# Antibody recognition of a BrnT family toxin

The surface that the antibody covered on this bacterial BrnT family toxin combined an exposed strand edge, acidic loops and a hydrophobic patch formed by helix and strand side chains. The binder was an Fv with a heavy chain (HC) and a light chain (LC).

Target sequence: MVSFADAEAVFYDSLAIHQEDHYSEGEERFITIGMGSTNKLIVVIYTFRDDEIRVIYARHATRQEKREYESGI

Starting binder: VH: QVQLQQSGAELVKPGASVKLSCTPSGFTYKNYTMQWVKQRPEQGLEWIGRINIANGRTKYDPKFQGKATITADTSSNTAYLQLSSLTSEDTAVYYCASGDRRYPLGFPLAYWGQGTTVTVSS VL: DIEMTQSPSSLGVSVGEKVTMSCKSSQNLYIKLPKKNFLAWYQQKPGQSPKLLIYWASNRDSGVPDRFTGTGSGTDFTLTISSVKAEDLAVYYCQQGKRSRLTFGAGTKLELK

Here is the predicted structure of the unmutated complex.
Amino acid sequence: MVSFADAEAVFYDSLAIHQEDHYSEGEERFITIGMGSTNKLIVVIYTFRDDEIRVIYARHATRQEKREYESGI
Amino acid sequence: QVQLQQSGAELVKPGASVKLSCTPSGFTYKNYTMQWVKQRPEQGLEWIGRINIANGRTKYDPKFQGKATITADTSSNTAYLQLSSLTSEDTAVYYCASGDRRYPLGFPLAYWGQGTTVTVSS
Amino acid sequence: DIEMTQSPSSLGVSVGEKVTMSCKSSQNLYIKLPKKNFLAWYQQKPGQSPKLLIYWASNRDSGVPDRFTGTGSGTDFTLTISSVKAEDLAVYYCQQGKRSRLTFGAGTKLELK
Repeated sequence: MVSFADAEAVFYDSLAIHQEDHYSEGEERFITIGMGSTNKLIVVIYTFRDDEIRVIYARHATRQEKREYESGI
Repeated sequence: QVQLQQSGAELVKPGASVKLSCTPSGFTYKNYTMQWVKQRPEQGLEWIGRINIANGRTKYDPKFQGKATITADTSSNTAYLQLSSLTSEDTAVYYCASGDRRYPLGFPLAYWGQGTTVTVSS
Repeated sequence: DIEMTQSPSSLGVSVGEKVTMSCKSSQNLYIKLPKKNFLAWYQQKPGQSPKLLIYWASNRDSGVPDRFTGTGSGTDFTLTISSVKAEDLAVYYCQQGKRSRLTFGAGTKLELK
């Protein structure tokens, strides 16, 4: 599916979109939508712990998420 | 075009409480964090705390625990700062500020409200 | 807790001069992913709200003139104004964003000499 290396590339996309927090008990989560190393839009869910970003999960963007990214917001 | 509109100036007595508001306009998403910052006259910036508007989670600087209560109304995206048991040390301008979706982890504070002056006088 | 120390507390300058001010953090602000220093600079003119100038230690926010330059990494950071204009007279604050408990430096006030 989506490799961690592909997901990591998202954090270097200057056009990536970032959102804060999903519901989780005792743990703040973050979302970044951006271009992966395979030239496809990736949605990365992660936490920030021990002074590091820790990727929890990554998937390809939905059609709606692609439109949001492409809108230039 | 993002703007943070804060409520008007407050003149209050010692021992009273006050509730300040901050309402964004130009935001199209609800999953963000609003920060509150205090600035006493001729002094620097002190972080009070933050709230995630979507889930109501807060974090406070220890200096403001018991003094400040941050809440939010998700229907209007309005954040509130309540200050209790007011003293002259609470006389300050209070800013709300937020990040932008262009930046991870809610950093930096891209948008600032105009500030609300609170004056505590006997 | 991450403490931010700014120096000097105030600086007198003439229009056209180069100005340098320092910000030091008690802890390393570098985060390996995304390989950025989580340090921002804000400008606050008299009677106004703070305004973002620099993020990730060296990136100018949109609309910030190129005479403003942020440098440094880790614990030591510098804001430089290459040729001061009258409109640059303000207090400049640095701020760490590595921890959710944000902290600001005490500020450097830039004044006309």

Binder residues carry the prefix HC or LC, and numbering is sequential along each chain. At the start, the HC loops met target H18, E20, E28 and E68 through polar contacts and rested against F30 and F48. The LC loops covered target F11, Y12, F48 and I53 and formed salt bridges with D51.

Structures and outcomes were computed rather than measured, each effect reflecting a prediction model's assessment of the interface. Every mutant was made from the running best, initially the starting design.

## HC P104S and LC K98L

With HC P104S and LC K98L present, the binder's predicted hold loosened. The CDR-H3 proline had rested against target H18, and the CDR-L3 lysine had formed a salt bridge with target D51. The mutant could not be placed reliably. Lost loop rigidity, lost charge pairing or both may have been responsible.

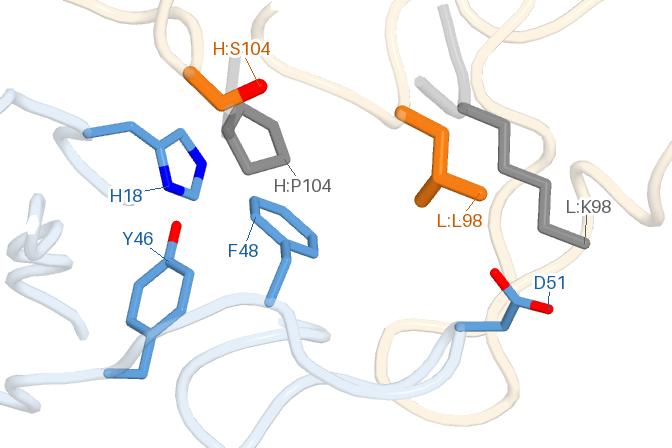
LC K98L and HC P104S near target H18 and D51, with old side chains gray, new ones orange and target residues blue. Each close-up shows one of several predicted models, with close polar atoms joined by dashes; the text counts only contacts that most of the models share.

## HC T33P and LC P34T

The modelled grip of the HC T33P and LC P34T mutant was looser than before. HC T33 in CDR-H1 had hydrogen-bonded to target E20, while LC P34 in CDR-L1 had grazed target F11, Y12 and I53. No dependable pose emerged. Proline cannot donate a hydrogen bond, although either mutation might also have reshaped its loop.

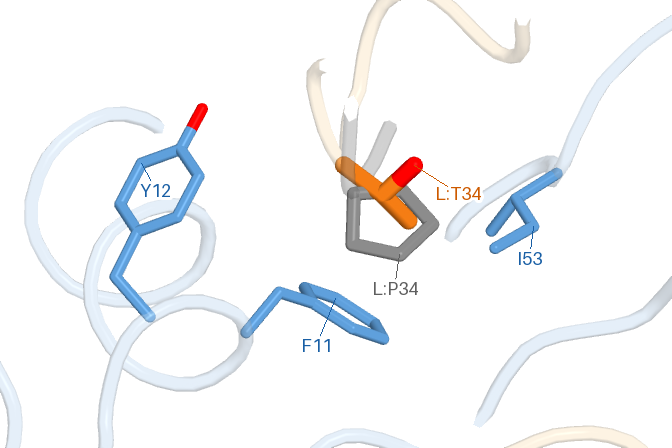
LC P34T beside target F11, Y12 and I53.

## HC R102L and HC P104S

After HC R102L and HC P104S, the binder was predicted to hold on more loosely than the running best. In CDR-H3, the arginine had brushed target A16, H18 and I73, and the proline had leaned on H18. The new contacts were uncertain. HC P104S had now appeared in two declines, though never alone.

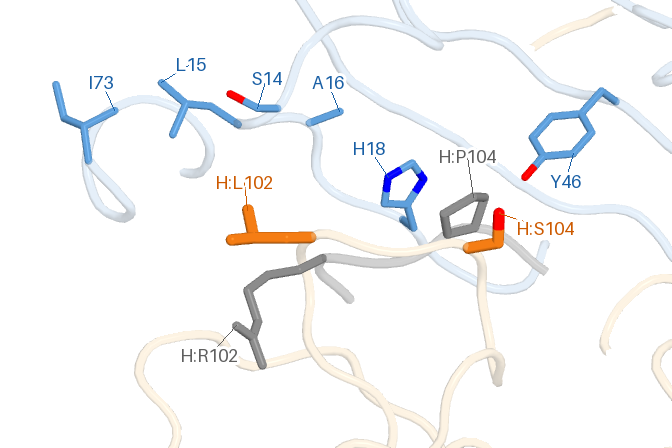
HC R102L and HC P104S near target A16, H18 and I73.

## HC L105P

According to the model, HC L105P likely had no effect on binding. The CDR-H3 leucine had lain against target F30 and F48. Proline kept F30 and exchanged F48 for Q19 and E20, while HC R101 gained a hydrogen bond to the backbone of target E68. Gains apparently balanced losses, and the mutation was not kept.

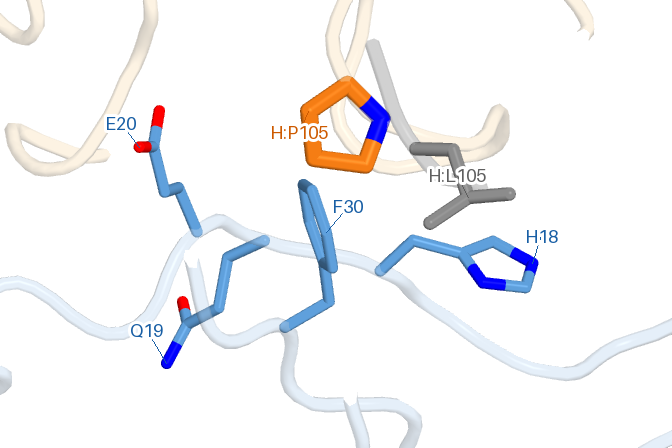
HC L105P near target Q19, E20 and F30, with the old binder laid onto the new pose.

## LC I31E

For LC I31E, computed affinity declined from the running best. The CDR-L1 isoleucine had nestled against target F48, and the mutant found no convincing pose. A carboxylate is costly to strip of water and probably suited this aromatic surface poorly, especially near acidic target D51 and E52.

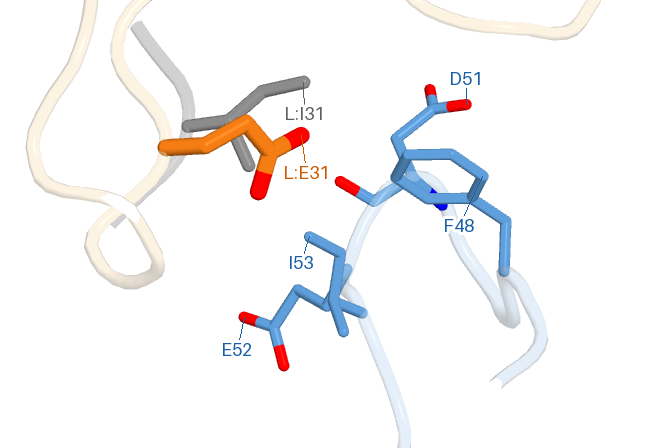
LC I31E beside target F48, D51, E52 and I53.

## HC Y32L and HC R57S

With HC Y32L and HC R57S in place, the expected hold loosened. HC Y32 in CDR-H1 had made no steady target contact, whereas HC R57 in CDR-H2 had hydrogen-bonded to the backbone of target S24. The mutant's placement was unresolved. Serine may have been too short to reach, or the tyrosine may have supported its own loop.

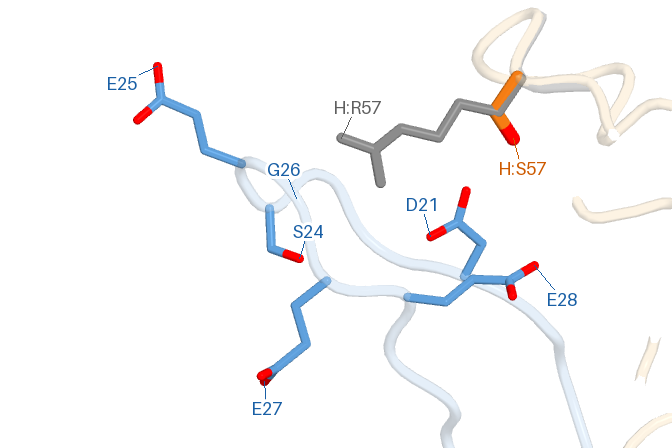
HC R57S near target D21, S24 and E28, with the mutant laid onto the earlier design's pose.

## HC N52I and HC R101N

The HC N52I and HC R101N mutant had a looser predicted grip. HC N52 in CDR-H2 had only skimmed target E20. HC R101 in CDR-H3 had contacted target I17 and I73, paired backbones with H18 and formed a salt bridge with E68. No trustworthy pose was available, and the two effects could not be separated.

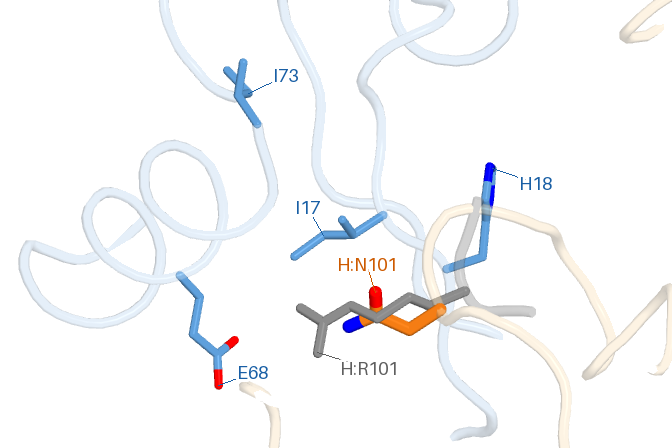
HC R101N among target I17, H18, E68 and I73.

## HC R101N

After HC R101N alone, the modelled binder held on about as tightly as the running best. Asparagine lost target E68 and I73 but kept the I17 contact and the backbone bond to H18. Elsewhere, HC A54 met target H22 and HC L105 met target Y46. The salt bridge thus seemed dispensable, implicating HC N52I, alone or in combination, in the preceding decline. The starting design remained the running best.

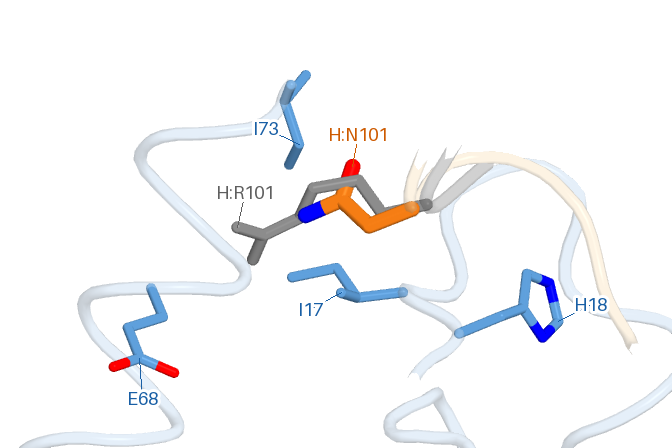
HC R101N with target I17, H18, E68 and I73.

## HC N55Y and LC R99S

By the model's account, HC N55Y with LC R99S likely enhanced binding greatly. In CDR-H2, asparagine had scarcely reached target D21, whereas tyrosine lay across E20, D21 and H22. HC N31 also gained contact with target Q19, and HC R57 bonded to the backbone of target D21. In CDR-L3, serine gave up arginine's salt bridge to target D51 and made no lasting contact.

The ring's broad packing was a plausible source of the gain, but neither mutation was tested alone. Both were carried forward.

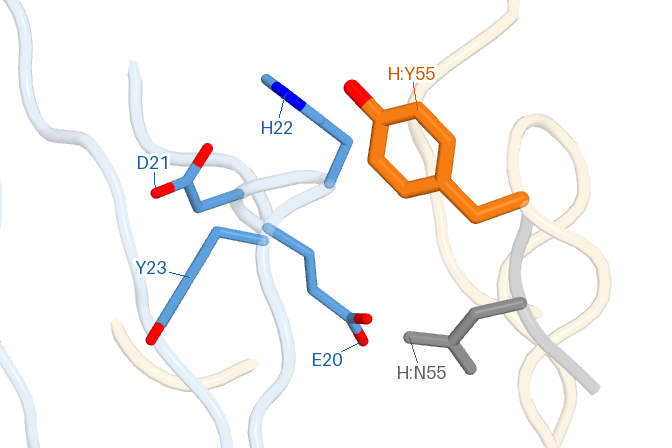
HC N55Y beside target E20, D21 and H22.

## HC Y55W

HC Y55W brought a decline in predicted affinity from the new running best. Tryptophan retained target H22 but lost E20 and D21, although HC R57 gained a hydrogen bond to the backbone of target Y23. Aromatic character alone seemed insufficient, perhaps because the larger ring fitted this loop less closely.

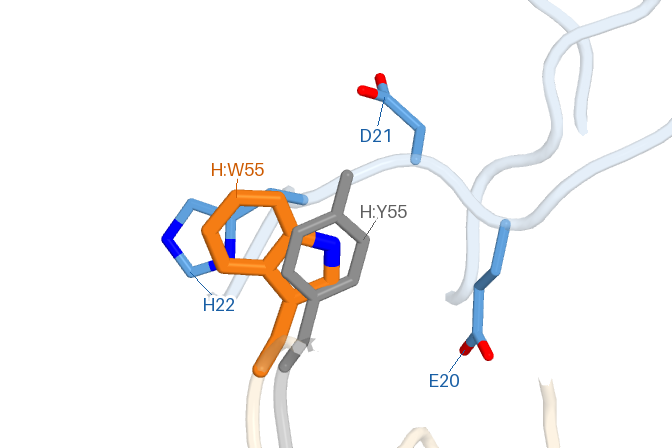
HC Y55W beside target E20, D21 and H22.

## LC L33K

Once LC L33K was present, the computed hold loosened sharply. The CDR-L1 leucine had sat against target E8, F11 and Y12 on a helix. Lysine formed a salt bridge with E8 but left both rings. An exposed ion pair probably could not repay the lost hydrophobic burial, and leucine stayed.

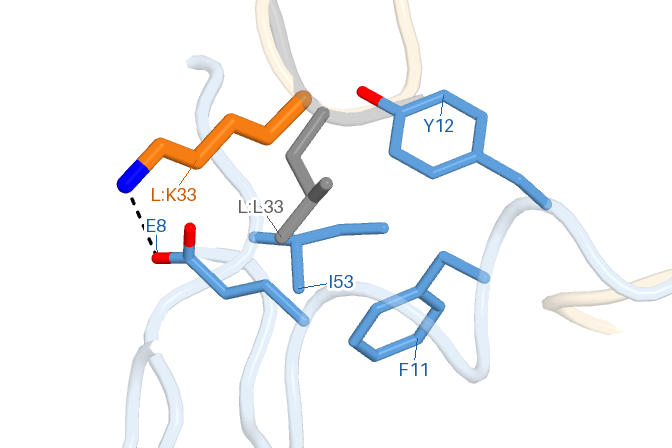
LC L33K near target E8, F11 and Y12.

## HC Y103M

The HC Y103M mutant's predicted grip was tighter than before. Tyrosine and methionine at this CDR-H3 position both merely grazed target H18, so direct contacts did not explain the gain. Elsewhere, HC R102 bonded to the backbone of target G72, LC K32 met target E52, and LC P34 settled against target Y12. The flexible methionine may have let the loops seat better. The mutation joined the running best.

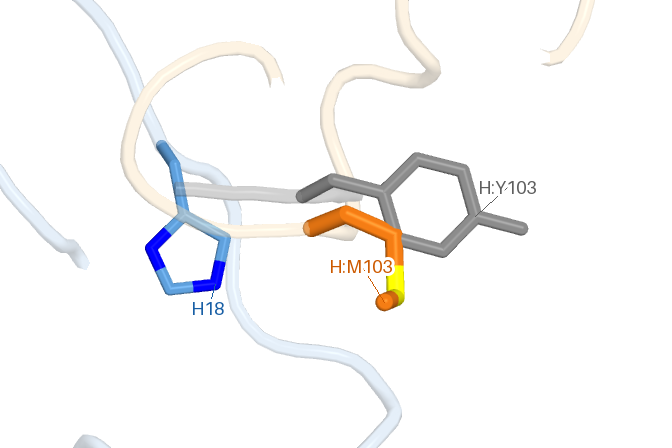
HC Y103M beside target H18.

## LC I31P and LC P34L

After LC I31P and LC P34L, the binder was expected to hold on more loosely than the running best. Within CDR-L1, position 31 moved from target F48 to I53, and position 34 from target Y12 to F11 and I53. HC R57 and HC R102 gained contacts, but HC T33 and HC Y55 lost target E20, and LC L33 lost target E8. Relocating the proline may have shifted the whole Fv.

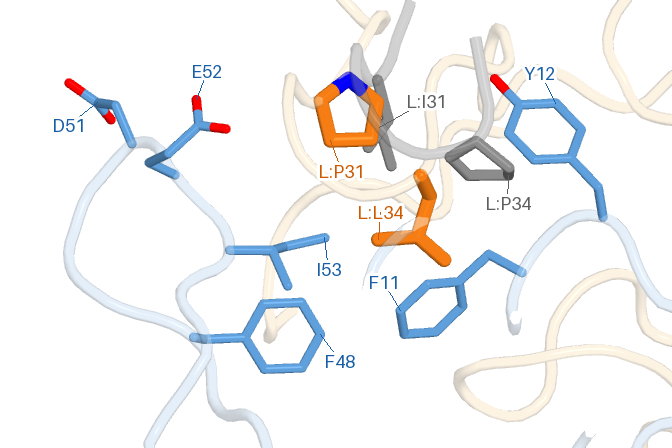
LC I31P and LC P34L among target F11, Y12, F48 and I53.

## LC P34V

The model indicated that LC P34V likely diminished binding. Valine touched target F11 in place of Y12. LC I31 gained target I53 and LC K35 gained target Y12, but LC L33 lost that tyrosine, and LC K32 lost its packing and backbone hydrogen bond with target E52. Proline probably held CDR-L1 in a shape that served its neighbors, and it was retained.

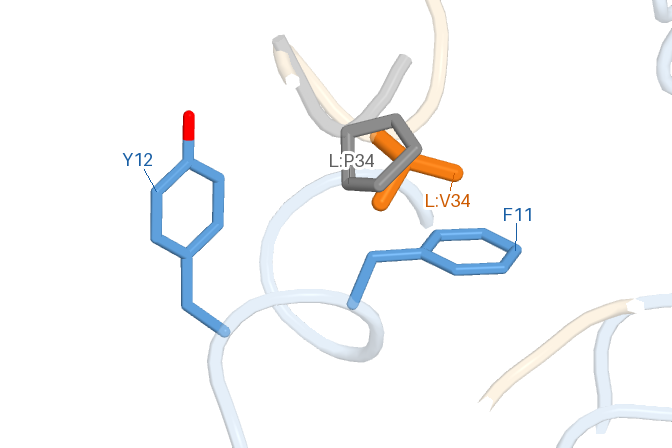
LC P34V beside target F11 and Y12.

## HC R102T and LC K98Y

For HC R102T with LC K98Y, predicted affinity fell far below the running best. The arginine had contacted target L15 and bonded to the backbone of G72, while the lysine had paired with target D51. No reliable complex was obtained. Threonine lacks arginine's reach and tyrosine lacks lysine's charge, so either could have contributed.

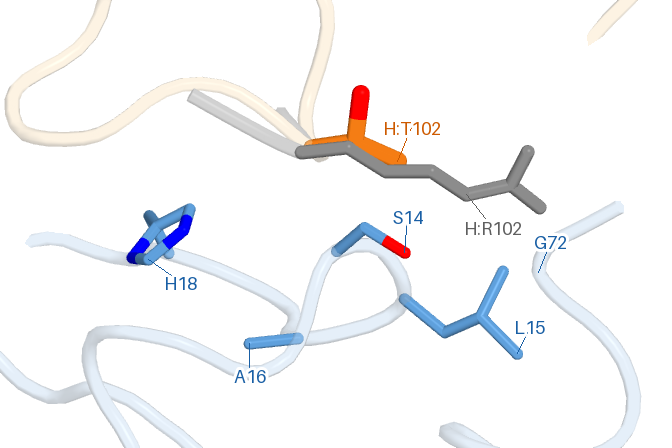
HC R102T near target L15, H18 and G72.

## HC N52Y and LC I31K

With HC N52Y and LC I31K present, the modelled hold loosened greatly. Tyrosine lay against target E20, as asparagine by now did, but lysine kept little of isoleucine's contact with target F48. Although LC K35 gained target Y12, the polar links from HC T33, HC R101 and HC R102 to target E20, E68 and G72, respectively, disappeared. Crowding near E20 and charge beside F48 were both possible causes.

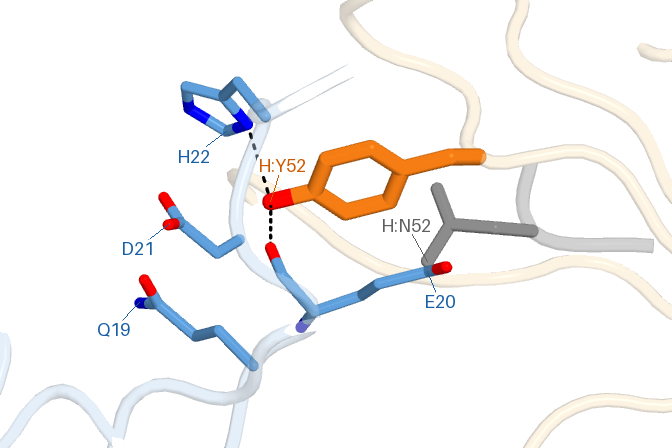
HC N52Y near target Q19, E20, D21 and H22.

## HC N31Q and HC P104V

The computed grip of the HC N31Q and HC P104V mutant was far looser than before. HC N31 in CDR-H1 had touched target Q19 and hydrogen-bonded to the backbone of E20, and HC P104 had rested on target H18. The new arrangement could not be established. Glutamine's extra length may have misplaced the amide, or valine may have relaxed CDR-H3.

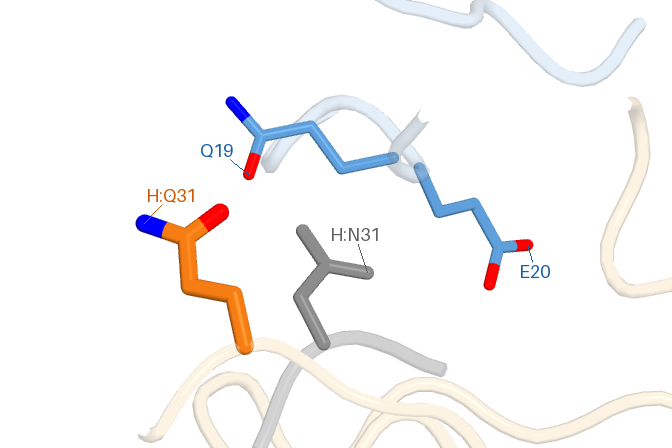
HC N31Q beside target Q19 and E20.

## HC N31Y and HC Y55R

After HC N31Y and HC Y55R, the binder was predicted to hold on far more loosely than the running best. HC Y31 kept target Q19 but lost the bond to the E20 backbone. HC R55 retained only target H22, forming no salt bridge despite the nearby acids.

HC R57 gained contacts with target H22 and Y23 but lost its salt bridge to E20. HC L105 also left target F48, and LC K32 lost its bond to target E52. Fit seemed to matter more than added positive charge, though neither mutation was isolated.

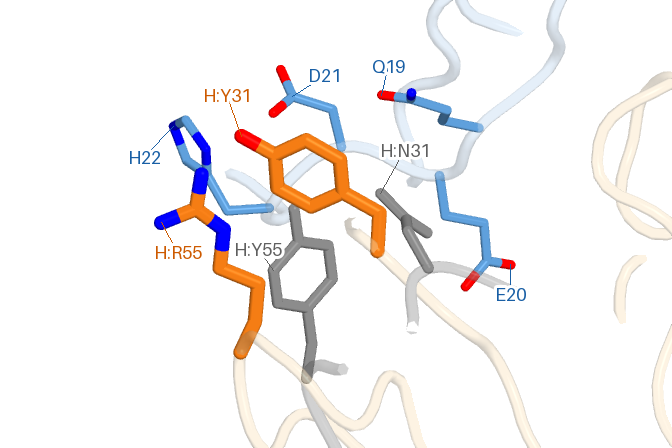
HC N31Y and HC Y55R near target Q19, E20, D21 and H22.

## The final design and what the target favored

The overall best design carried HC N55Y, HC Y103M and LC R99S. Its interface was modelled with confidence, and its predicted binding was far better than at the start.

Final binder: VH: QVQLQQSGAELVKPGASVKLSCTPSGFTYKNYTMQWVKQRPEQGLEWIGRINIAYGRTKYDPKFQGKATITADTSSNTAYLQLSSLTSEDTAVYYCASGDRRMPLGFPLAYWGQGTTVTVSS VL: DIEMTQSPSSLGVSVGEKVTMSCKSSQNLYIKLPKKNFLAWYQQKPGQSPKLLIYWASNRDSGVPDRFTGTGSGTDFTLTISSVKAEDLAVYYCQQGKSSRLTFGAGTKLELK

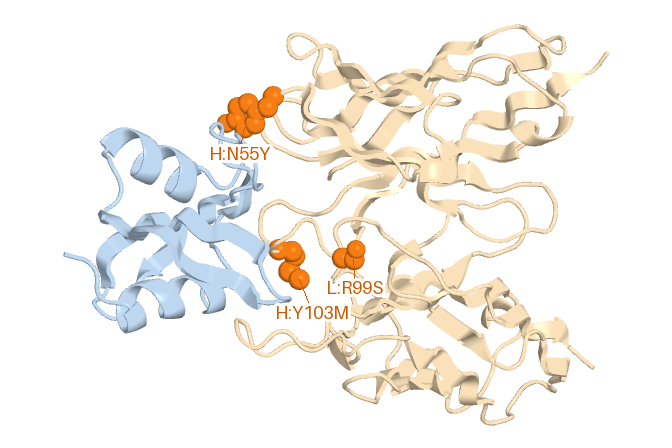
The final complex, with the target pale blue, the binder pale orange and side chains that differ from the start as orange spheres.

Around target Q19 to E28, the predictions favored compact hydrogen-bonding side chains at HC N31, HC T33 and HC N52, arginines at HC R50 and HC R57, and a tyrosine at HC Y55 spanning target E20 to H22. In CDR-H3, they favored methionine over tyrosine at position 103, in a loop that retained HC R102 and HC P104. HC L105 tolerated proline, and HC R101 tolerated asparagine, which preserved the backbone pairing with target H18.

Over the hydrophobic patch, they favored aliphatic side chains at LC I31 and LC L33, supported by LC P34, with LC K98 supplying a positive charge to target D51. The preferences at LC K98, HC R102, HC P104 and the polar HC sites rested on paired mutations, and HC R50 was never varied. The clearest things to avoid, on the predicted evidence of single mutations, were charge at LC I31 or LC L33, loss of the proline at LC P34, and a bulkier ring at HC Y55.